# A minibinder against an LTXXQ motif protein

The target was an LTXXQ motif protein from Bacteroidota, possibly a single domain of it.

Target sequence: MKRKLFILGLMIFTAMSLSAQLPKFMELSPEVRAKTHTEWMITTLKLNPNLSEKIYSINLQFAKEVEPVKSDEISKFKKIKIIRNADGERLKQFKTFMTPDQVETYIQKRKELFDEERKREKESAKN

Starting binder, 65 residues: EEEEEELASASPSKWVILDIAMTSLGDLIDERKEARGGDDDEEEEEAELDAFDEVIEMIDKLLEQ

Computed backbone of the complex, before any changes:
């Protein structure tokens, strides 16, 4: 006789803690994630707004391709590969209509945002 | 305190930061590989897993705030 049926009642109590471990970010639809990233790109890079639909379509493809990363059934190494492949494809597509300077600026600006958040986290821990 | 009344719109900058963190994983791995010199494939794989864990932890912390 297994204790899993008996533990079901306890799991309801602890489910509130376990739901905090689920990546809430990945529960947002790929459409919302793509829209948010696109708006940031248009604003930050000062791109012509008429590029919005093309950039959105590319970011939507990225968002859909990384969906499997939320699964606990694949290894971390495979998740890394999925993300890197999807981003590489995205950059390749941007290069078909963005200038080399625009692509370089995009990469630099996203790196700056990432580094700023890491620095902010480090400063919070220090204080 | 207004914990029970969450505004319908979370800050777009938070969601962008989370998406950027995932996007930057490859860049972080490449940056650390370049600094290390890349002389051992098994050390490289361990460093990739460490970078992944760091990015996931950063995402989790941002979601908790």
């Amino acid at each position: 006789m297994k204790r899993k049926l008996f533990i079901l009642g306890l799991m309801i109590f602890t489910a509130m803690s376990l739901s905090a471990q689920l990546p809430k970010f990945m529960e947002l639809s790929p459409e919302v994630r793509a829209k948010t990233h696109t708006e940031w790109m248009i604003t930050t890079l000062k791109l012509n707004p008429n590029l919005s639909e093309k950039i959105y379509s590319i970011n939507l493809q990225f968002a859909k391709e990384v969906e499997p990363v939320k699964s606990d059934e694949i290894s971390k190494f495979k998740k890394i590969k999925i993300i890197r492949n999807a981003d590489g494809e995205r950059l390749k597509q941007f290069k078909t209509f963005m200038t080399p300077d625009q692509v370089e600026t995009y990469i630099q600006k996203r790196k700056e945002l990432f580094d700023e958040e890491r620095k902010r986290e480090k400063e919070s821990a220090k204080n | 305190e207004e914990e029970e009344e969450e505004l319908a719109s979370a800050s777009p900058s938070k969601w962008v930061i989370l998406d950027i963190a995932m996007t930057s994983l490859g860049d972080l791995i490449d940056e650390r590989k370049e600094a290390r010199g890349g002389d051992d494939d098994e050390e490289e794989e361990e460093a990739e897993l460490d970078a992944f864990d760091e990015v996931i932890e950063m995402i989790d912390k941002l979601l908790e705030q």

The site was mostly helical, with a loop around target Phe25, and mixed hydrophobic side chains with charged ones. The binder met it with its second and third helices. All structures and outcomes here were computed, not measured, and real binding may differ.

## Round 1

With alanine in place of binder Leu25, aspartate in place of Ile29 and glutamine in place of Glu54, predicted binding fell sharply. Leu25 had packed on target Ile80 and Ile83, Ile29 had grazed target Ile80, and Glu54 had paired with target Arg118. No reliable pose emerged, perhaps because the isoleucine patch lost its hydrophobic cover.

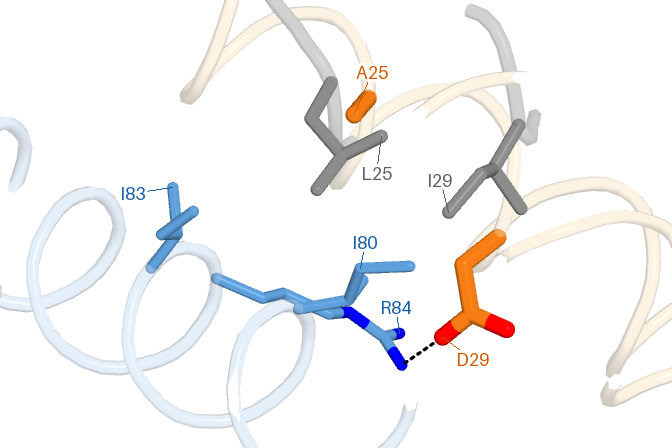
Alanine in place of Leu25 and aspartate in place of Ile29 by target Ile80, Ile83 and Arg84, with old side chains gray, new ones orange and the target's blue. The close-ups each come from a single predicted structure, whose polar contacts are dashed; some don't hold up in repeat predictions, and the text doesn't count them.

## Round 2

Given tryptophan in place of Ile17 and tyrosine in place of Asp53, the binder was expected to bind far less avidly. Ile17 had rested on target Leu113 and Glu117, and Asp53 had formed a salt bridge with target Lys76. The complex could not be modelled confidently; crowding or the missing charge could have been responsible.

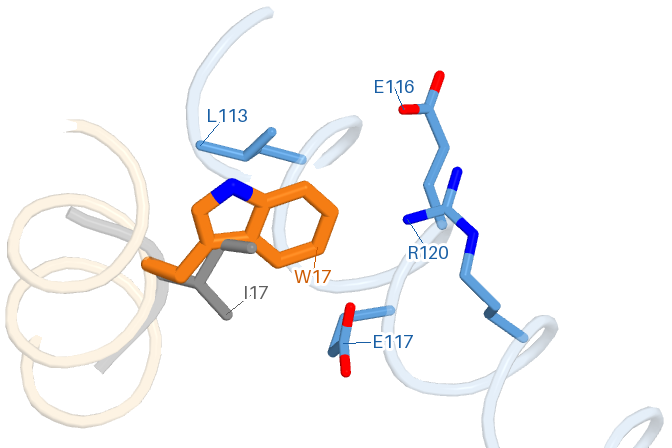
Tryptophan in place of Ile17, near target Leu113 and Glu117.

## Round 3

The binder bearing leucine in place of Met22, glutamine in place of Asp30 and tryptophan in place of Asp53 was predicted to fall far short of the starting design. Met22 had packed on target Phe25, Val66 and Ile83. The pose became uncertain, plausibly because both aspartates had formed salt bridges, with target Arg84 and Lys76.

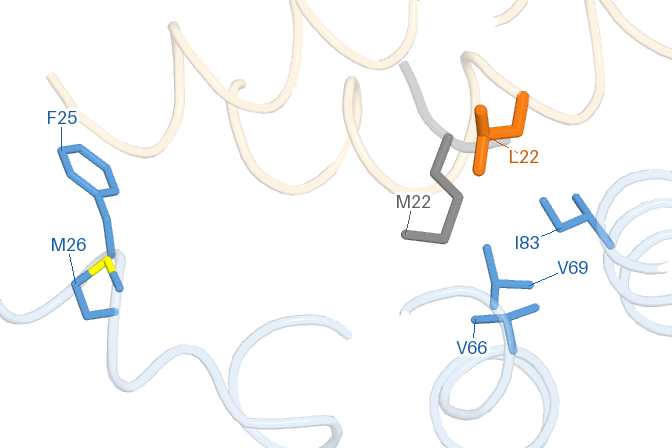
Leucine in place of Met22, near target Phe25, Val66 and Ile83.

## Round 4

Lysine in place of Val16, phenylalanine in place of Met22 and glutamine in place of Asp27 left expected binding about the same. Phe22 reached further, adding target Met26, Phe62 and Val69. Lys16 kept target Trp40 but lost Thr36, and Gln27 exchanged a salt bridge with target Arg110 for a hydrogen bond. Gains and losses may have cancelled, and the starting design stayed.

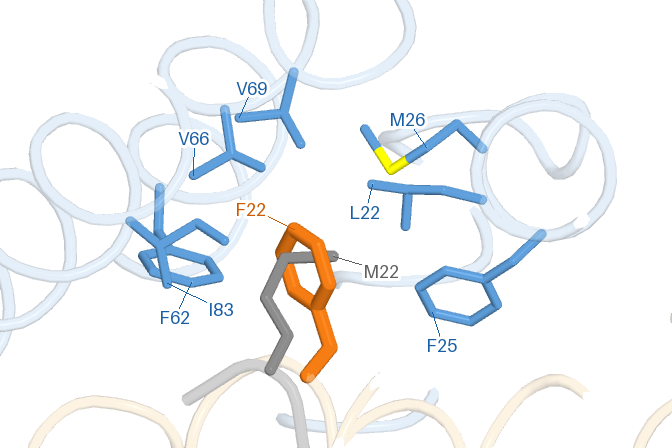
Phenylalanine in place of Met22, among target Phe25, Phe62, Val66 and Ile83.

## Round 5

Isoleucine in place of Leu18 and leucine in place of Met22 enhanced predicted affinity, and both were kept. Position 18 still touched target Phe25, while Leu22 held target Phe25 and Ile83 but lost Val66. The contacts did not explain the gain, though leucine, being less flexible than methionine, may cost less to fix in place.

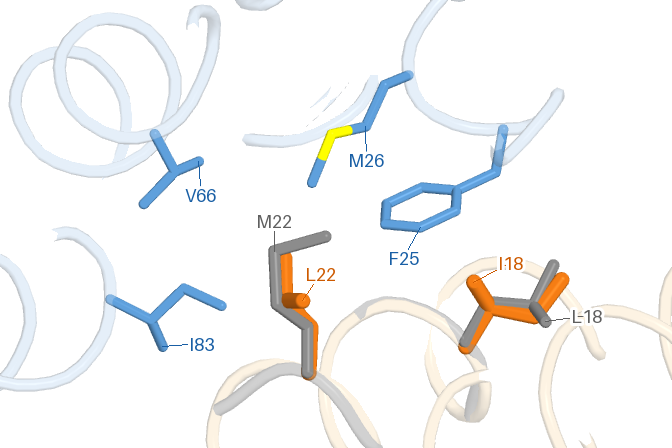
Leucine in place of Met22 and isoleucine in place of Leu18, near target Phe25 and Ile83.

## Round 6

Isoleucine in place of Ser24, methionine in place of Asp27 and tyrosine in place of Ile29 brought a large decrease in computed binding. Ser24 had lain against target Phe114, Asp27 had paired with target Arg110, and Ile29 had skimmed target Ile80 and Arg84. No dependable pose resulted; the bulkier side chains may not have fitted.

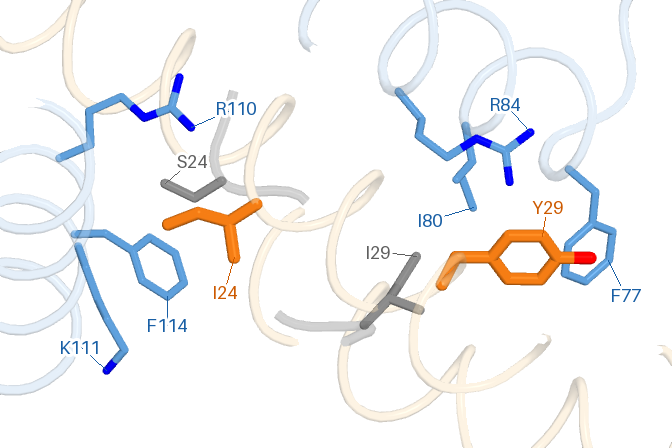
Tyrosine in place of Ile29 and isoleucine in place of Ser24, near target Ile80, Arg84 and Phe114.

## Round 7

With isoleucine in place of both Glu2 and Trp15, the binder was expected to bind much as before, and neither change was kept. Position 2 had no steady contact either way. Position 15 moved from target Leu28 to Phe25 and Thr36, suggesting that a smaller hydrophobic residue could serve there.

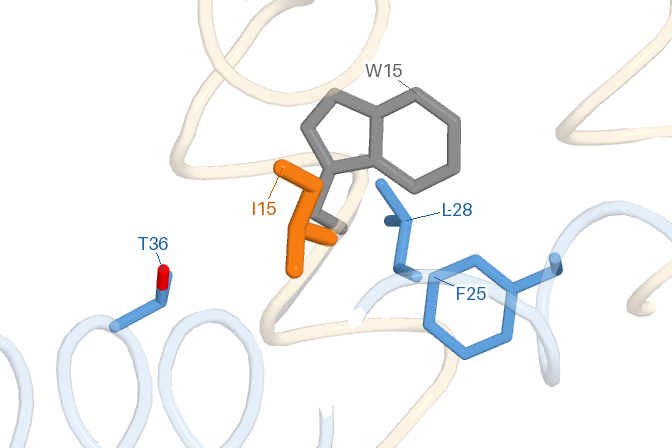
Isoleucine in place of Trp15, near target Phe25, Leu28 and Thr36.

## Round 8

The binder bearing methionine in place of Leu22, arginine in place of Glu45 and tyrosine in place of Leu62 underperformed the best design so far in the prediction. Met22 regained target Val66, Arg45 stayed on target Phe77, and Tyr62 traded packing on target Glu117 for a hydrogen bond. Binder Pro12 and Ile20 both left target Leu113, which may have contributed.

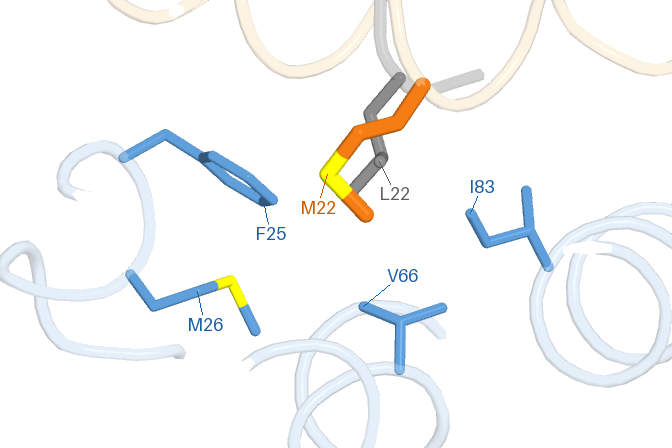
Methionine in place of Leu22, near target Phe25, Val66 and Ile83.

## Round 9

With alanine in place of both Ile18 and Thr23 and tyrosine in place of Phe52, the modelled binder bound more avidly and became the best design so far. Ala18 still touched target Phe25, Ala23 gave up a hydrogen bond to target Arg90, and Tyr52 kept target Lys76, Lys79 and Ile80. No new contact accounted for the gain, although alanine may have stabilized the helix.

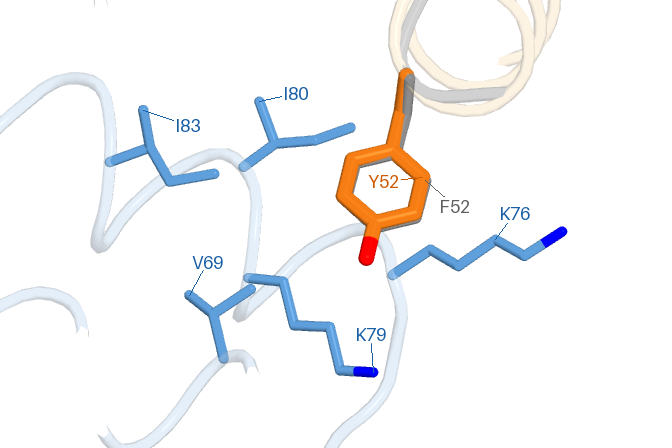
Tyrosine in place of Phe52, against target Lys76, Lys79 and Ile80.

## Round 10

Valine in place of Glu2, arginine in place of Lys14 and methionine in place of Leu63 raised predicted affinity, and all were carried forward. Only position 63 steadily touched the target, at Lys24 and Phe25 both before and after. The contacts left the improvement unexplained.

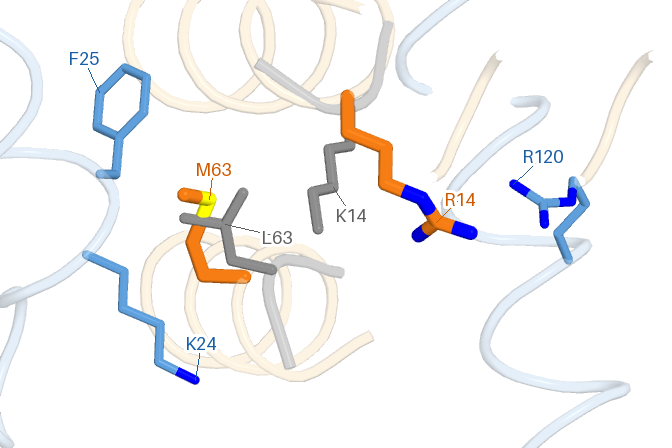
Methionine in place of Leu63 and arginine in place of Lys14, with target Lys24, Phe25 and Arg120.

## Round 11

For phenylalanine in place of Ser24 and tyrosine in place of Lys61, the computed effect was weaker binding. Phe24 extended beyond target Phe114 to Arg110 and Lys111, while Tyr61 stayed on target Glu121. The extra contacts did not pay off, perhaps because position 24 had little room or because a positive charge near the glutamate was lost.

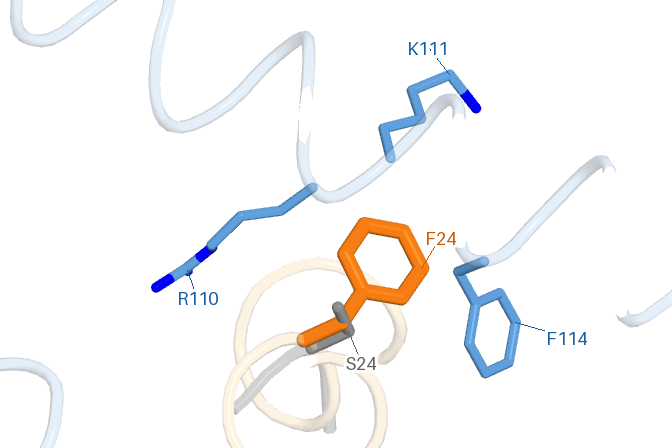
Phenylalanine in place of Ser24, near target Arg110, Lys111 and Phe114.

## Round 12

With leucine in place of Asp19, tyrosine in place of Ala23 and glutamine in place of Leu49, the binder was expected to bind less avidly. Tyr23 packed on target His37, Phe62, Arg90 and Arg110, and Gln49 remained on target Lys76. Leu19 gained target Arg33 and Thr36 but lost the hydrogen bond to target His37, which packing may not have replaced.

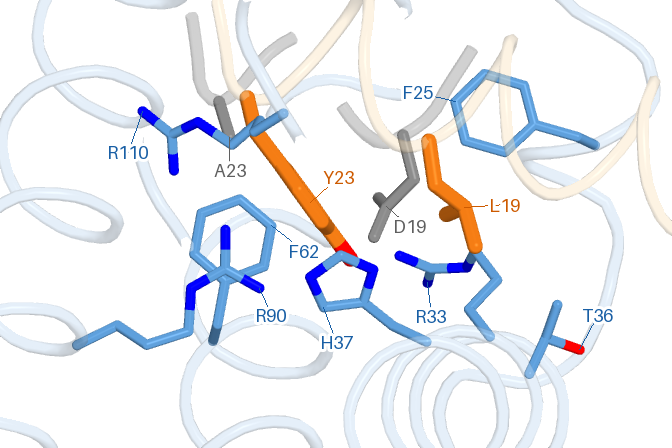
Tyrosine in place of Ala23 and leucine in place of Asp19, near target His37, Phe62 and Arg90.

## Round 13

The binder bearing glutamate in place of Asp60 and glutamine in place of both Leu62 and Met63 was predicted to trail the best design so far. Position 60 stayed clear of the target. The glutamines formed hydrogen bonds to target Glu117 and the backbone of target Lys24. Such bonds compete with water and may have been worth less than hydrophobic side chains.

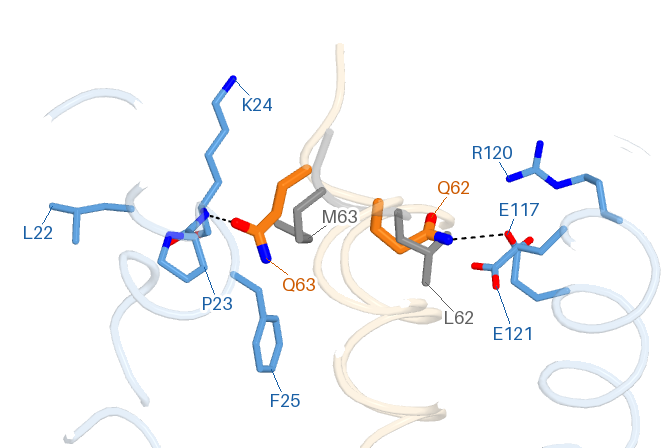
Glutamine in place of Met63 and Leu62, near target Lys24, Phe25 and Glu117.

## Round 14

With methionine in place of Glu54, proline in place of Asp60 and arginine in place of Lys61, the modelled binder bound far less avidly. Met54 packed on target Arg118 and Arg61 paired with target Glu121, but binder Val55 lost target Phe114. Proline lacks the backbone NH that a helix needs, so Pro60 may have distorted the third helix without touching the target.

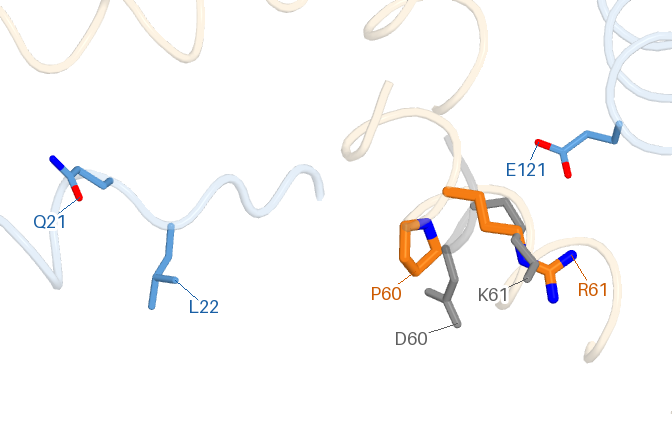
Arginine in place of Lys61 and proline in place of Asp60, with target Gln21, Leu22 and Glu121.

## Round 15

Tyrosine in place of both Asp19 and Leu25 greatly reduced predicted affinity. Tyr19 made hydrogen bonds to target Arg90 and the backbone of target Asn59, but lost the one to target His37. Tyr25 kept target Ile83 but not Ile80, and binder Ile59 left target Phe25. The large rings may have unseated the binder.

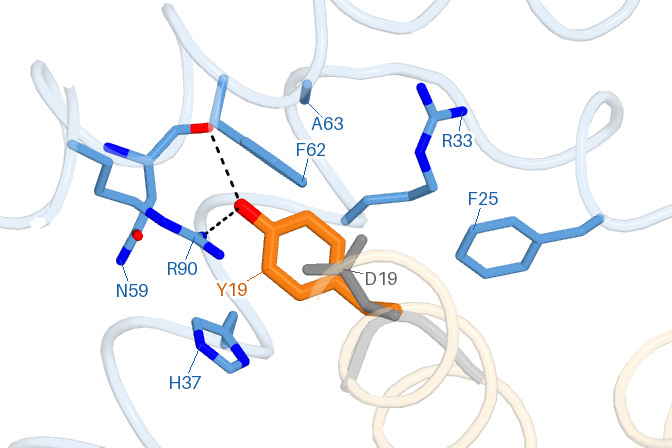
Tyrosine in place of Asp19, among target His37, Asn59, Phe62 and Arg90.

## Round 16

Valine in place of Ile17, alanine in place of Asp19 and glutamine in place of Met58 gave a large drop in computed binding. Val17 added target Leu113, whereas Gln58 lost target Glu117 and set a polar group against target Phe114. Ala19 only grazed target His37, so the missing hydrogen bond was again a suspect.

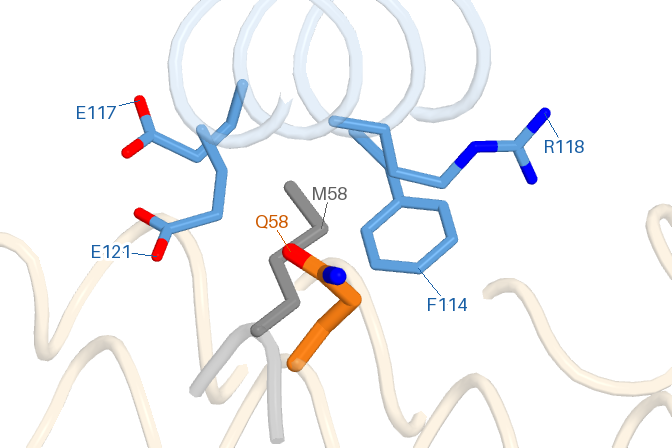
Glutamine in place of Met58, near target Phe114, Glu117 and Arg118.

## Round 17

With asparagine in place of Glu45 and glutamine in place of Glu48, the binder was expected to bind more avidly, and both changes were kept. Position 45 went from brushing target Phe77 to packing on it, while Gln48 remained lightly in touch with target Phe77 and Ile80. Neutral amides may have suited this hydrophobic surface better than charges.

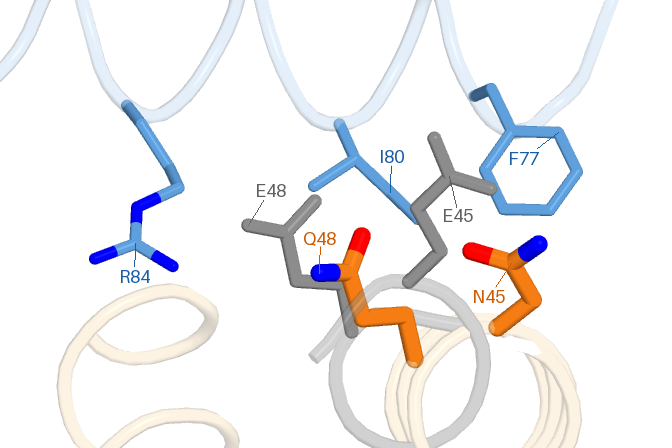
Glutamine in place of Glu48 and asparagine in place of Glu45, near target Phe77 and Ile80.

## Round 18

The binder bearing glutamate in place of Asp41 and valine in place of Leu62 roughly matched the best design so far in the prediction, without replacing it. Position 41 made no steady contact. Val62 packed on target Glu117 as leucine had, suggesting that a smaller aliphatic residue sufficed.

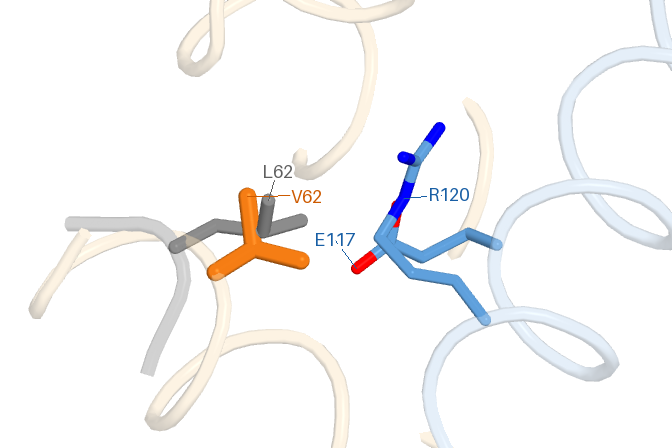
Valine in place of Leu62, near target Glu117 and Arg120.

## Round 19

With isoleucine in place of Trp15 and glutamate in place of Asp30, expected binding was about the same, and neither change was kept. Ile15 held target Leu28 and exchanged Val32 for Thr36, while Glu30 preserved the salt bridge with target Arg84. Binder Asp27 lost its bridge to target Arg110 at no evident cost.

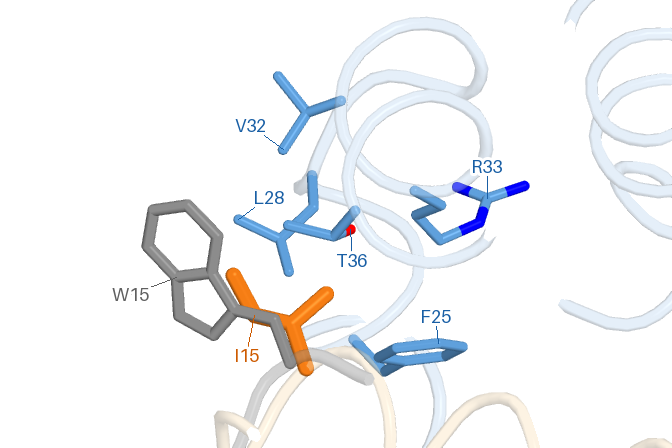
Isoleucine in place of Trp15, near target Leu28, Val32 and Thr36.

## The final design

The best design overall came from round 17 and combined the changes of rounds 5, 9, 10 and 17. It was predicted to bind far better than the start, with a confidently modelled interface.

Final sequence: EVEEEELASASPSRWVIADIALASLGDLIDERKEARGGDDDEEENEAQLDAYDEVIEMIDKLMEQ

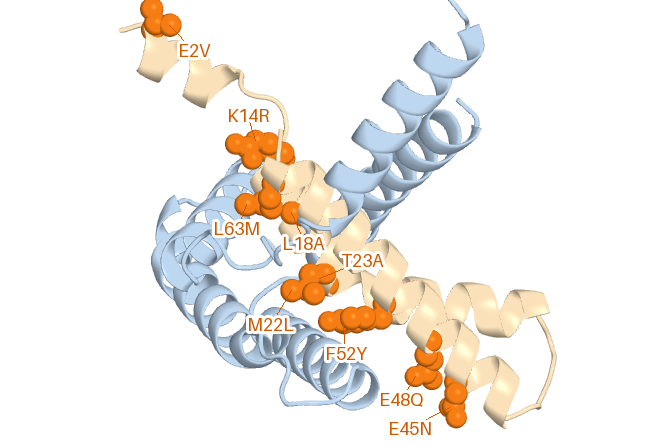
The final complex, with the target pale blue, the binder pale orange and side chains that differ from the start as orange spheres.

## What the target wants

Changes always came in groups, so preferences at single positions are inferences. The predictions favored a hydrophobic face, with binder Leu22 among target Phe25, Phe62, Val66 and Ile83, Leu25 on target Ile80 and Ile83, and Ile20 on target Trp40. Binder Ala21, Leu28, Val55 and Met58 covered target Phe114, and an aromatic residue at 52 lay on target Lys76, Lys79 and Ile80. Hydrophobic residues suited binder positions 15, 62 and 63, small ones 18, 23 and 24, and neutral amides 45 and 48.

Among polar contacts, the predictions favored keeping binder Asp19 for target His37, Asp53 for target Lys76 and an acidic residue at 30 for target Arg84. They argued against large rings at binder positions 17, 19, 23 to 25 and 53, glutamine at 58, 62 or 63, and proline in the third helix. Extra contacts alone were a poor guide to predicted binding.